# Reshaping an antibody against an HxsD-like protein

The surface this antibody covers is made of two helices and a loop, with aromatic side chains lying beside exposed arginines and a histidine. It belongs to an HxsD-like protein from a Myxococcales bacterium, and the sequence shown may be just one domain. All structures and binding outcomes here are model predictions, not experimental findings.

Target: MTQLRFHRELYHPEAVAEALSAFAAYAELTRADDDDAIVVEVAPRYPRHARRIVGELQNYALAKTIDRGGAR

Starting antibody Fv: VH: QVQLVQSGAEVKKPGASVKVSCRASGYTFNKMAMSWVRQAPGQGLEWMGWIIPKVGTTDYSQKLQGRVTMTTDTSTNTVYMELRTLQSDDTAVYYCAREKFGSSDDDSDEGLDVWGQGTTVTVSS VL: DVVMTQSPLSLPVTLGQPASISCRSSQSLLHSDGNNYLNWFQQGPGQSPRRLIYKASNRASGVPDRFSGSGSGTDFTLKISRVEAEDVGVYYCMQSLESELTFGGGTKVEIK

Folding the sequences together gives this model.
Amino acid sequence: MTQLRFHRELYHPEAVAEALSAFAAYAELTRADDDDAIVVEVAPRYPRHARRIVGELQNYALAKTIDRGGAR
Amino acid sequence: QVQLVQSGAEVKKPGASVKVSCRASGYTFNKMAMSWVRQAPGQGLEWMGWIIPKVGTTDYSQKLQGRVTMTTDTSTNTVYMELRTLQSDDTAVYYCAREKFGSSDDDSDEGLDVWGQGTTVTVSS
Amino acid sequence: DVVMTQSPLSLPVTLGQPASISCRSSQSLLHSDGNNYLNWFQQGPGQSPRRLIYKASNRASGVPDRFSGSGSGTDFTLKISRVEAEDVGVYYCMQSLESELTFGGGTKVEIK
């Protein structure tokens, strides 16, 4: 179980939503936001893939943020 | 009915590359991963790596890192495995195998549950 | 890498008799979620492997109940209660706990 913080100054909220949708098959994802960030609890479905899935989810959210022109 | 259908046999010279295809049908392609496993003549099974088609994420065996590339074409539900700089000890049958994740839809079944028919690659001078 | 060691390497059996195959891993396959990430496969002559057992003791869909898996940690066993002609082939264990999947060396089952 890993907690990720997607700081609103660094990540576009729609890009984070896209990333959560794309990775839903590979992990249980629970979203709970605070003022500064979108906060996601990540529980990968397979132990052997856990670290890779967590890292790639973050990379995906960043890539989609860049595609949308930044965090706005 | 889940099926994995692989491309036909290949004969290659040392130093060449080979690209083997694996077409999936009968399930939601983007919800699962695909592993590649090879078997040299008279030998056991050796895992080569895997790919998550939806996001393109890969992980390769340490032995093959730098020589193998896996890609997908989601419009045709196909996974590709390319092995470069072939040598004679790369002669093997190459299998794709679906890597099923545990999920809320199927609460216990996971792992390499469906295998392709295999593709023989022969590397000879 | 996790090393998987199978025994015996060759297992001649009589139809209708039980058979037992051992698999040992170089490290525990028991995860903190309570599961042992050990799989069994059968490869008939000239065929692709097919999965028999996952998570040490769960039969895959379509696998006859004469196949059973047991064990925990580092020691695992596949049993065939009454061997049938279609059970010939090579049996492999595989650990799926670590990111690099590794297989045992195989056990060849033949009918006497």
């Amino acid at each position: 179980m890993t907690q990720l913080r997607f700081h609103r100054e660094l990540y576009h909220p729609e890009a984070v939503a896209e990333a959560l949708s794309a990775f839903a098959a590979y992990a249980e994802l629970t979203r709970a936001d605070d003022d500064d960030a979108i906060v996601v609890e990540v529980a990968p479905r397979y132990p052997r893939h856990a670290r890779r899935i967590v890292g790639e989810l973050q990379n995906y959210a960043l890539a989609k943020t860049i595609d949308r022109g930044g965090a706005r | 009915q889940v099926q994995l259908v692989q491309s036909g046999a290949e004969v290659k010279k040392p130093g060449a590359s080979v690209k083997v295809s694996c077409r999936a049908s009968g399930y939601t392609f983007n919800k699962m991963a695909m592993s590649w496993v090879r078997q040299a003549p008279g030998q056991g099974l050796e895992w080569m790596g895997w790919i998550i088609p939806k996001v393109g994420t890969t992980d390769y065996s340490q032995k093959l890192q730098g020589r193998v590339t896996m890609t997908t074409d989601t419009s045709t539900n196909t996974v590709y495995m390319e092995l470069r700089t072939l040598q004679s000890d790369d002669t093997a049958v190459y299998y794709c195998a679906r890597e099923k994740f545990g999920s809320s839809d199927d609460d216990s079944d996971e792992g390499l549950d469906v295998w392709g028919q295999g593709t023989t690659v022969t590397v000879s001078s | 890498d996790v090393v998987m060691t199978q025994s015996p390497l060759s297992l001649p059996v009589t139809l209708g008799q039980p058979a037992s195959i051992s698999c040992r891993s170089s490290q525990s396959l028991l995860h903190s979620d309570g599961n042992n990430y050990l799989n069994w496969f059968q490869q008939g002559p000239g065929q692709s492997p097919r999965r028999l057992i996952y998570k040490a003791s769960n039969r895959a869909s379509g696998v006859p109940d004469r196949f059973s898996g047991s064990g925990s940690g580092t020691d695992f066993t596949l049993k065939i209660s009454r061997v049938e002609a279609e059970d010939v082939g090579v049996y492999y264990c595989m650990q799926s706990l670590e990111s690099e999947l590794t297989f045992g060396g195989g056990t060849k089952v033949e009918i006497k």

Heavy and light chain residues carry the prefixes H: and L:, and target residues have none. Numbering is sequential along each chain. Each mutant is made from, and compared with, the best design so far, called the parent.

## H:Phe101Pro

What happens when proline replaces an aromatic ring in CDR-H3? The mutant is far superior by the score and becomes the parent.

H:Phe101 lies against Tyr26, Tyr46 and His49, whereas proline sits against Arg45 and Tyr46. Tyr46 also gains contact with H:Trp50 and H:Ala33, including a backbone hydrogen bond with the latter, while H:Glu99 lets go of His49. The compact, rigid proline probably lets Tyr46 settle among the heavy chain loops.

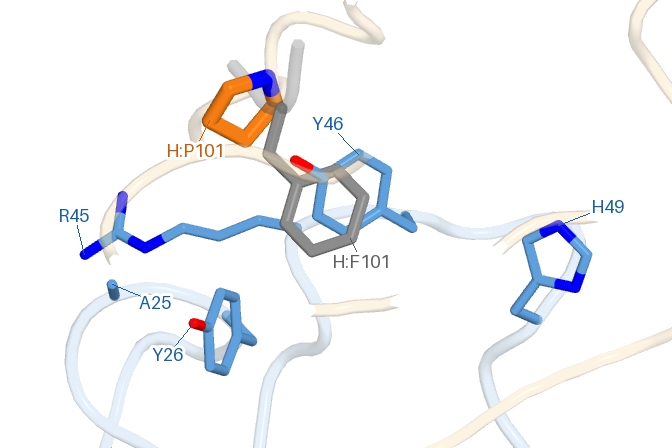
H:Phe101Pro near Tyr26, Arg45, Tyr46 and His49, with the old side chain gray, the new one orange and target residues blue. These views use one predicted model apiece and draw its polar contacts as dashes; only those that persist from model to model count as bonds in the text.

## H:Val55Thr

Does a hydroxyl at this CDR-H2 position matter? The score is essentially level, and the parent stays.

Threonine has nearly valine's shape and touches the same Ala22, Phe23 and Tyr60. This largely nonpolar patch seems to tolerate a little polarity when the shape is preserved.

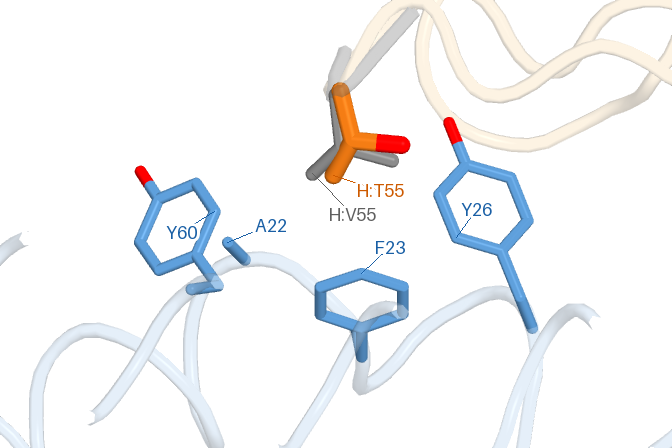
H:Val55Thr with Ala22, Phe23, Tyr26 and Tyr60.

## L:Ser96Val

How does valine compare with serine here in CDR-L3? It is inferior by the score and is dropped.

Either residue only grazes Arg48. Further off, H:Trp50 gains a hydrogen bond to His49, but H:Val55 leaves Tyr60 and H:Ser104 loses its backbone hydrogen bond with Glu28. The cost may be indirect, since the local contacts do not explain it.

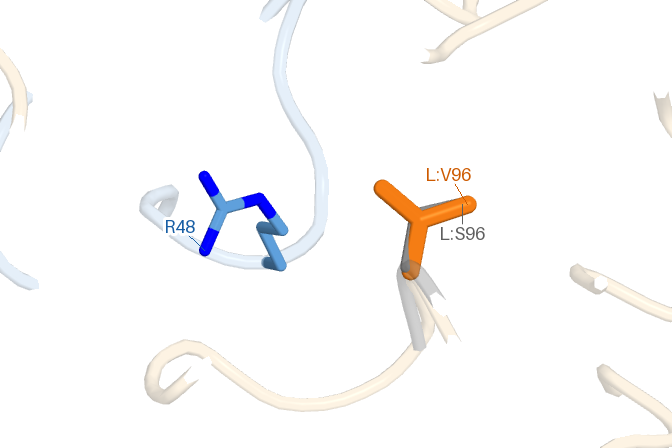
L:Ser96Val beside Arg48.

## H:Ile52Val

What does trimming a carbon from this CDR-H2 side chain do? The mutant scores about the same, so isoleucine remains.

Both residues rest on Tyr26. H:Val55 picks up that ring while losing Tyr60, and H:Lys31 slips off Ala25. Either aliphatic side chain appears adequate for the tyrosine.

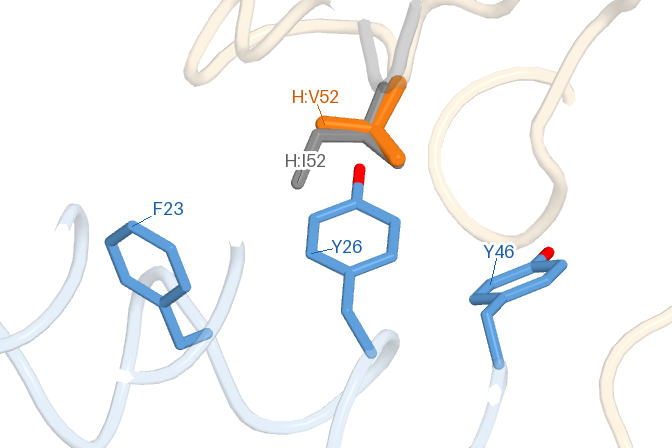
H:Ile52Val with Phe23, Tyr26 and Tyr46.

## L:Leu97Pro

How does proline fare in CDR-L3? By the score, this mutant is inferior, and leucine is kept.

The position hardly reaches Arg48 in either form. L:His31 and L:Tyr37 gain contact with Pro47, and H:Asp59 with Arg52, while the bond between H:Ser104 and Glu28 disappears. Proline may constrain this loop unhelpfully, though the contacts offer no clear cause.

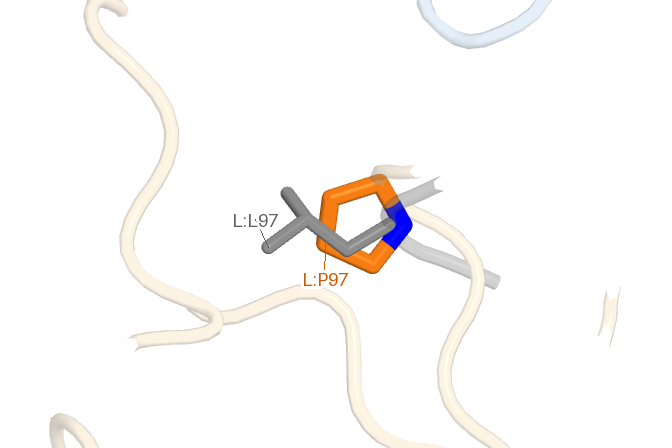
L:Leu97Pro, with no target residue close enough to be drawn.

## L:Ser99Asp

What comes of adding a negative charge to CDR-L3? The result is inferior to the parent by the score and is set aside.

Aspartate keeps serine's backbone hydrogen bond with Arg48 but forms no salt bridge. H:Asp59 trades His49 for contact with Arg52, and H:Trp50 leaves Ile53 while bonding to His49. A carboxylate is costly to strip of water, and this one may get too little in return.

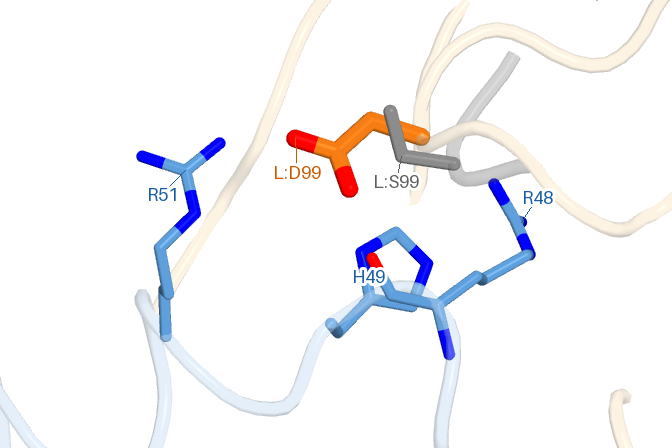
L:Ser99Asp with Arg48, His49 and Arg51.

## H:Pro53Arg + L:Ser96Glu

What if CDR-H2 and CDR-L3 each receive a charge? The score places this mutant far below the parent, which stands.

H:Pro53 leans on Tyr26, and arginine replaces that contact with a backbone hydrogen bond. L:Glu96, like serine, only brushes Arg48. H:Val55 also loses Ala22, and H:Trp50 loses Ile53. Removing proline could loosen CDR-H2, but the effects of the two mutations cannot be separated.

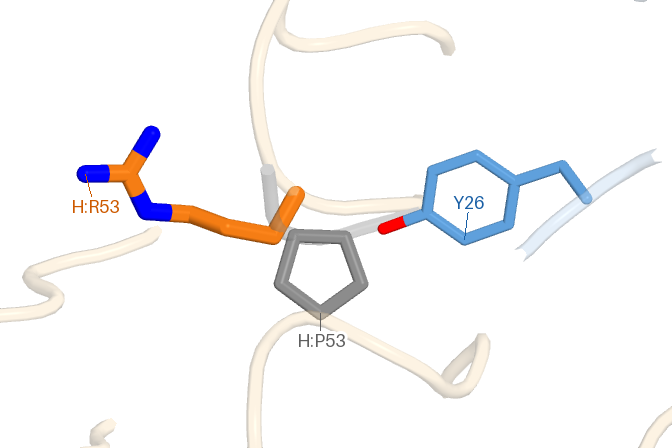
H:Pro53Arg beside Tyr26.

## H:Pro101Ile

How does a branched hydrocarbon compare with the CDR-H3 proline? Isoleucine is far inferior by the score, and proline stays.

The side chain leaves Arg45 and Tyr46 for Tyr26 and His49, both former partners of phenylalanine. H:Ala33 loses its hold on Tyr46, and H:Glu99 bonds to His49 again. This partial return to the starting arrangement suggests that loop shape matters more here than hydrophobic bulk.

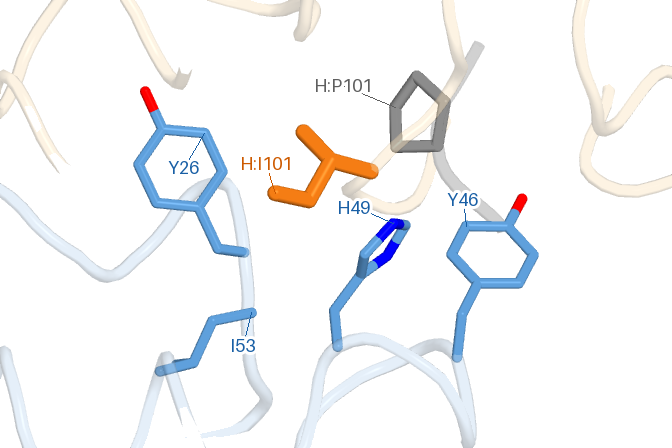
H:Pro101Ile with Tyr26, Tyr46, His49 and Ile53, the old binder laid onto the new pose.

## H:Glu99Gln

What follows from neutralizing this CDR-H3 acid? The mutant comes out inferior by the score and is discarded.

Glutamate lies against Tyr46, shares a backbone hydrogen bond with it, and forms a salt bridge with Arg48. Glutamine keeps only the backbone bond. Other contacts shift too, but because the two residues are so alike in size, the missing charge is the likeliest cause.

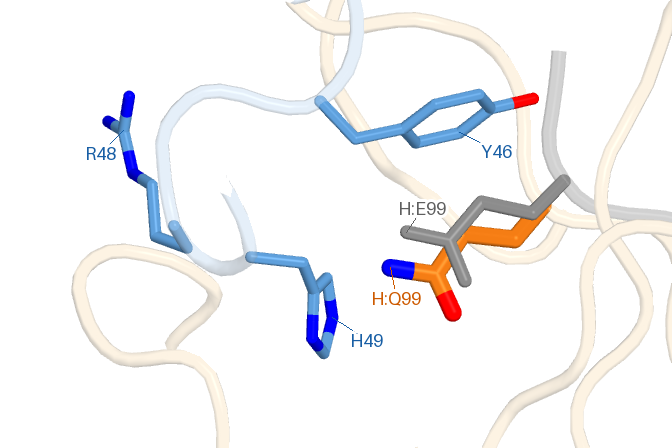
H:Glu99Gln with Tyr46, Arg48 and His49.

## H:Ala33Gln + H:Val55Phe

What do larger side chains in CDR-H1 and CDR-H2 bring? Together they are inferior by the score, and neither is retained.

Glutamine preserves alanine's contacts with Tyr46 and adds a hydrogen bond to His49. Phenylalanine adds Tyr26 to valine's patch. However, H:Trp50 loses Tyr46 and Ile53, and H:Asp59 loses its bond to His49. Either mutation might be crowding out existing contacts.

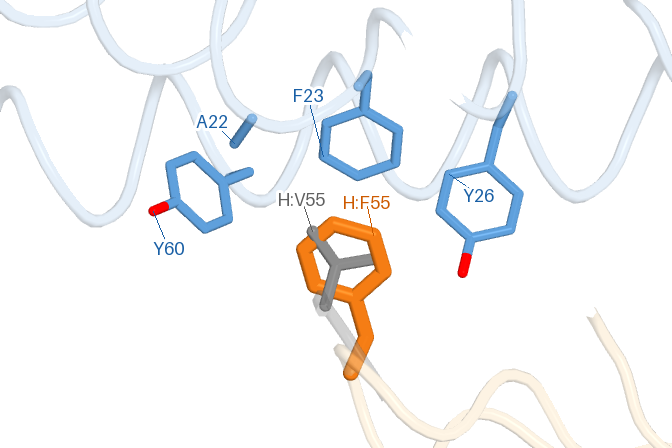
H:Val55Phe with Ala22, Phe23, Tyr26 and Tyr60.

## L:Glu100Asp

Does the length of this CDR-L3 acid count? The mutant and the parent score about equally, so glutamate stays.

Both acids sit at the fringe of Arg48, and the only new contact is between H:Trp47 and that arginine. A peripheral position that keeps its charge plausibly has little to gain or lose.

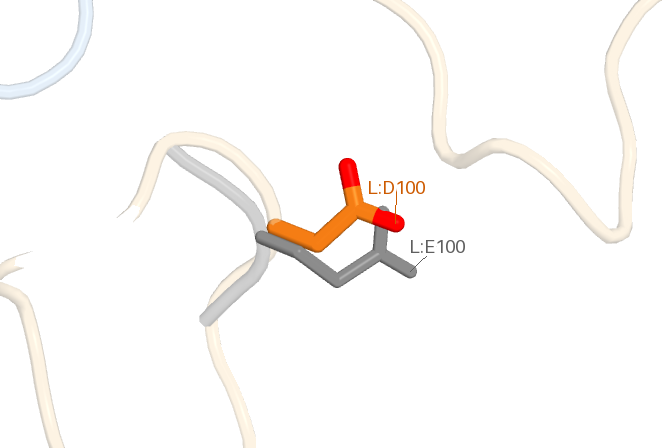
L:Glu100Asp, with no target residue near enough to be drawn.

## L:Glu100Lys + L:Leu101Ile

How about reversing that charge and changing its neighbor's branching? The score rates the pair inferior, leaving the parent in place.

Lysine scarcely meets Arg48, while isoleucine lies against it as leucine does. CDR-L1 gains contact with Pro47, but hydrogen bonds to His49 and Glu28 are lost from the heavy chain. A positive charge may be unwelcome near this arginine, though isoleucine could also be responsible.

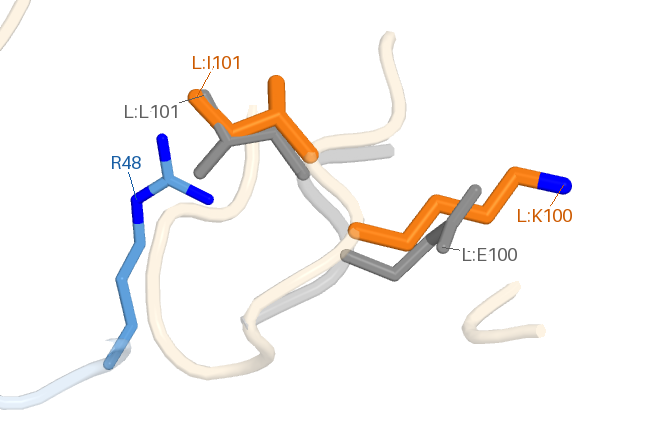
L:Glu100Lys + L:Leu101Ile near Arg48.

## L:Ser99Val

What does valine do where aspartate was tried? This mutant is superior by the score and takes over as the parent.

The backbone hydrogen bond with Arg48 persists, and H:Asp59 gains close contact with Arg52. Serine, aspartate and valine all keep the backbone bond, so it cannot explain their ranking. Valine's branched, uncharged side chain may steady the loop, but the contacts say little.

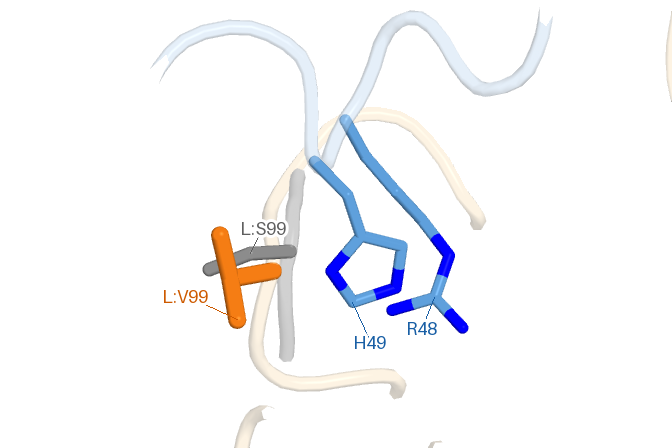
L:Ser99Val with Arg48 and His49.

## H:Pro101Arg + L:Val99Ile

What happens with arginine in CDR-H3 and isoleucine in CDR-L3? The combination is far inferior by the score and goes no further.

L:Ile99 keeps the backbone bond with Arg48. H:Arg101 touches Arg45 and Tyr46, as proline does, but brings its positive charge close to that of Arg45. Repulsion and the loss of proline's rigidity are plausible causes, although the light chain mutation is not tested alone.

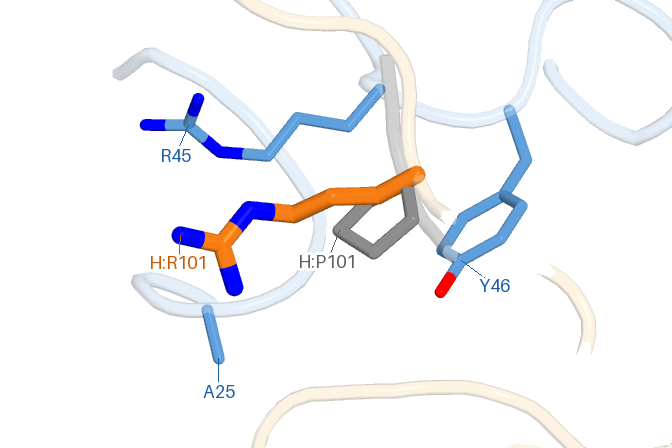
H:Pro101Arg with Ala25, Arg45 and Tyr46.

## H:Asp59Glu

Does lengthening this CDR-H2 acid change anything? The score hardly moves, and the parent is unchanged.

Glutamate retains the hydrogen bond to His49 and the contacts with His49 and Arg52, but loses aspartate's salt bridge with Arg52. That bridge apparently adds little to predicted binding.

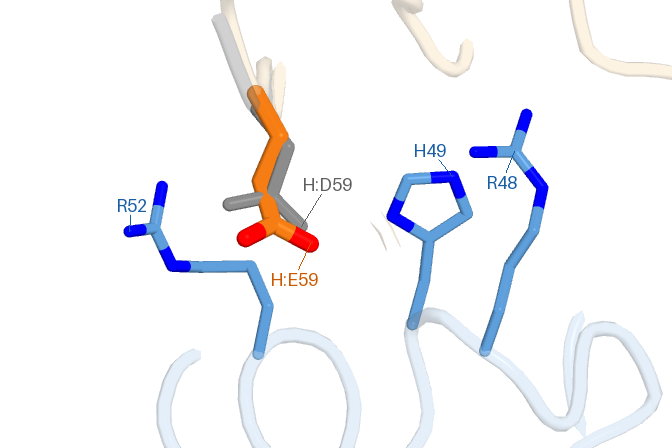
H:Asp59Glu with Arg48, His49 and Arg52.

## H:Lys31Phe + H:Lys100Ala

What is the effect of replacing lysines in CDR-H1 and CDR-H3? By the score the mutant is inferior, so both lysines remain.

Phenylalanine takes over the contact with Ala25, while H:Ala100, like the lysine before it, only skims Tyr46. L:Tyr37 gains Pro47. These contacts neither explain the decline nor single out a mutation.

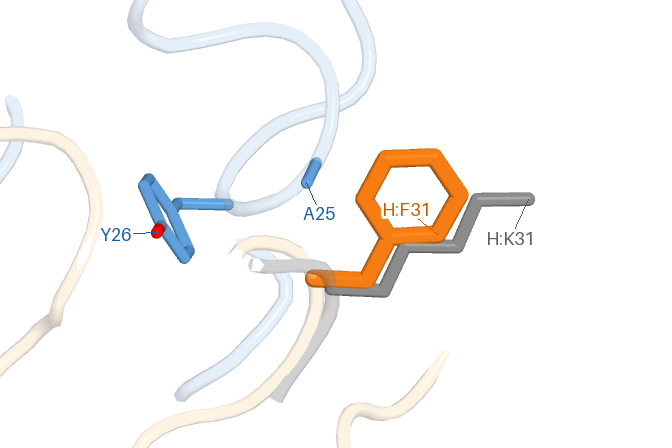
H:Lys31Phe with Ala25 and Tyr26.

## H:Ile52Leu + H:Asp59Thr

How do leucine and threonine work together in CDR-H2? The pair proves superior by the score, giving a new parent.

Leucine stays against Tyr26, which gains H:Val55 and loses H:Pro53. Threonine still touches His49 but gives up aspartate's hydrogen bond to it and all its interactions with Arg52. H:Trp50 now hydrogen bonds to His49 instead. The gain may reflect a better overall fit of CDR-H2, and neither mutation can claim it alone.

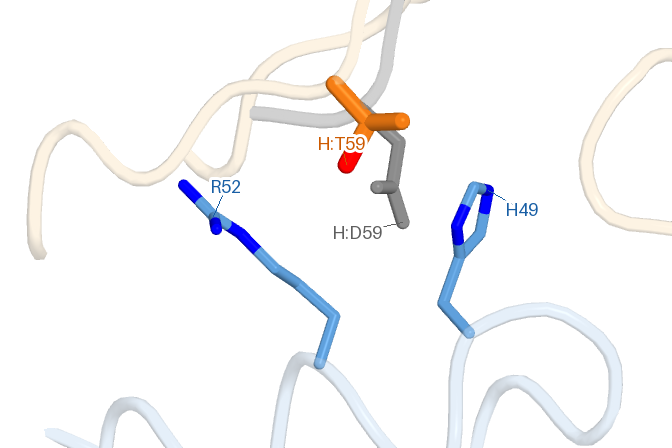
H:Asp59Thr with His49 and Arg52.

## H:Thr59Tyr

What does an aromatic ring do in threonine's place? Tyrosine is inferior by the score, and threonine is kept.

The contact with His49 survives, but H:Trp50 loses its hydrogen bond to that histidine and H:Thr57 parts from Arg52. With aspartate, glutamate and threonine all accommodated, the ring may simply be too bulky.

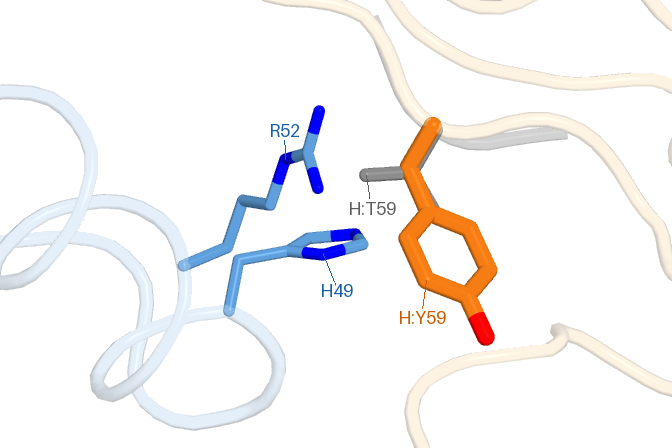
H:Thr59Tyr with His49 and Arg52.

## The resulting design

The best design carries H:Ile52Leu + H:Asp59Thr + H:Phe101Pro + L:Ser99Val. It is far superior to the start by the score, and its interface is predicted with confidence.

Final sequence: VH: QVQLVQSGAEVKKPGASVKVSCRASGYTFNKMAMSWVRQAPGQGLEWMGWILPKVGTTTYSQKLQGRVTMTTDTSTNTVYMELRTLQSDDTAVYYCAREKPGSSDDDSDEGLDVWGQGTTVTVSS VL: DVVMTQSPLSLPVTLGQPASISCRSSQSLLHSDGNNYLNWFQQGPGQSPRRLIYKASNRASGVPDRFSGSGSGTDFTLKISRVEAEDVGVYYCMQSLEVELTFGGGTKVEIK

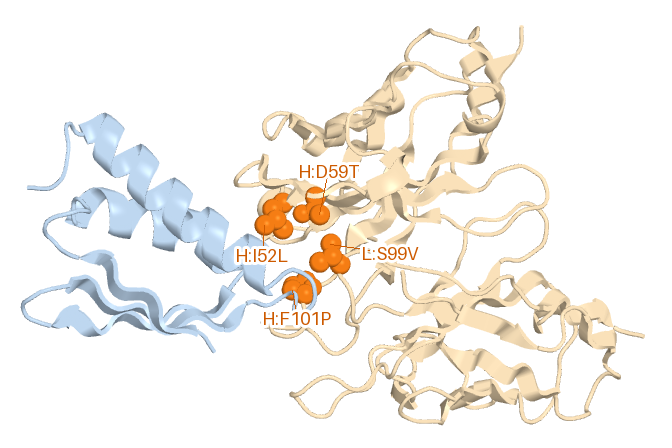
The whole final complex, with the target pale blue, the binder pale orange and side chains that differ from the start as orange spheres.

## What this target wants

Above all, the predictions favor a close fit around the loop from Arg45 to His49. H:Pro101 is the clearest preference, with H:Ala33, H:Trp50 and H:Glu99 joining it around Tyr46, and H:Gly102 bonding backbone to backbone with Arg45. At Arg48, they favor the negative charge of H:Glu99, alongside nonpolar L:Val99 and L:Leu101.

On the helices, the favored design has an aliphatic H:Leu52 against Tyr26 and a compact H:Val55 against Ala22, Phe23, Tyr26 and Tyr60, where threonine is also tolerated. A modest polar residue such as H:Thr59 suits His49 and needs no salt bridge to Arg52.

The predictions argue against replacing H:Pro101 with bulkier residues, neutralizing H:Glu99, or introducing H:Tyr59 or L:Asp99. They also favor leaving L:Ser96 and L:Leu97 alone, despite their slight contact with the target. Positive charges near Arg45 or Arg48 look risky, though that evidence comes only from paired mutations.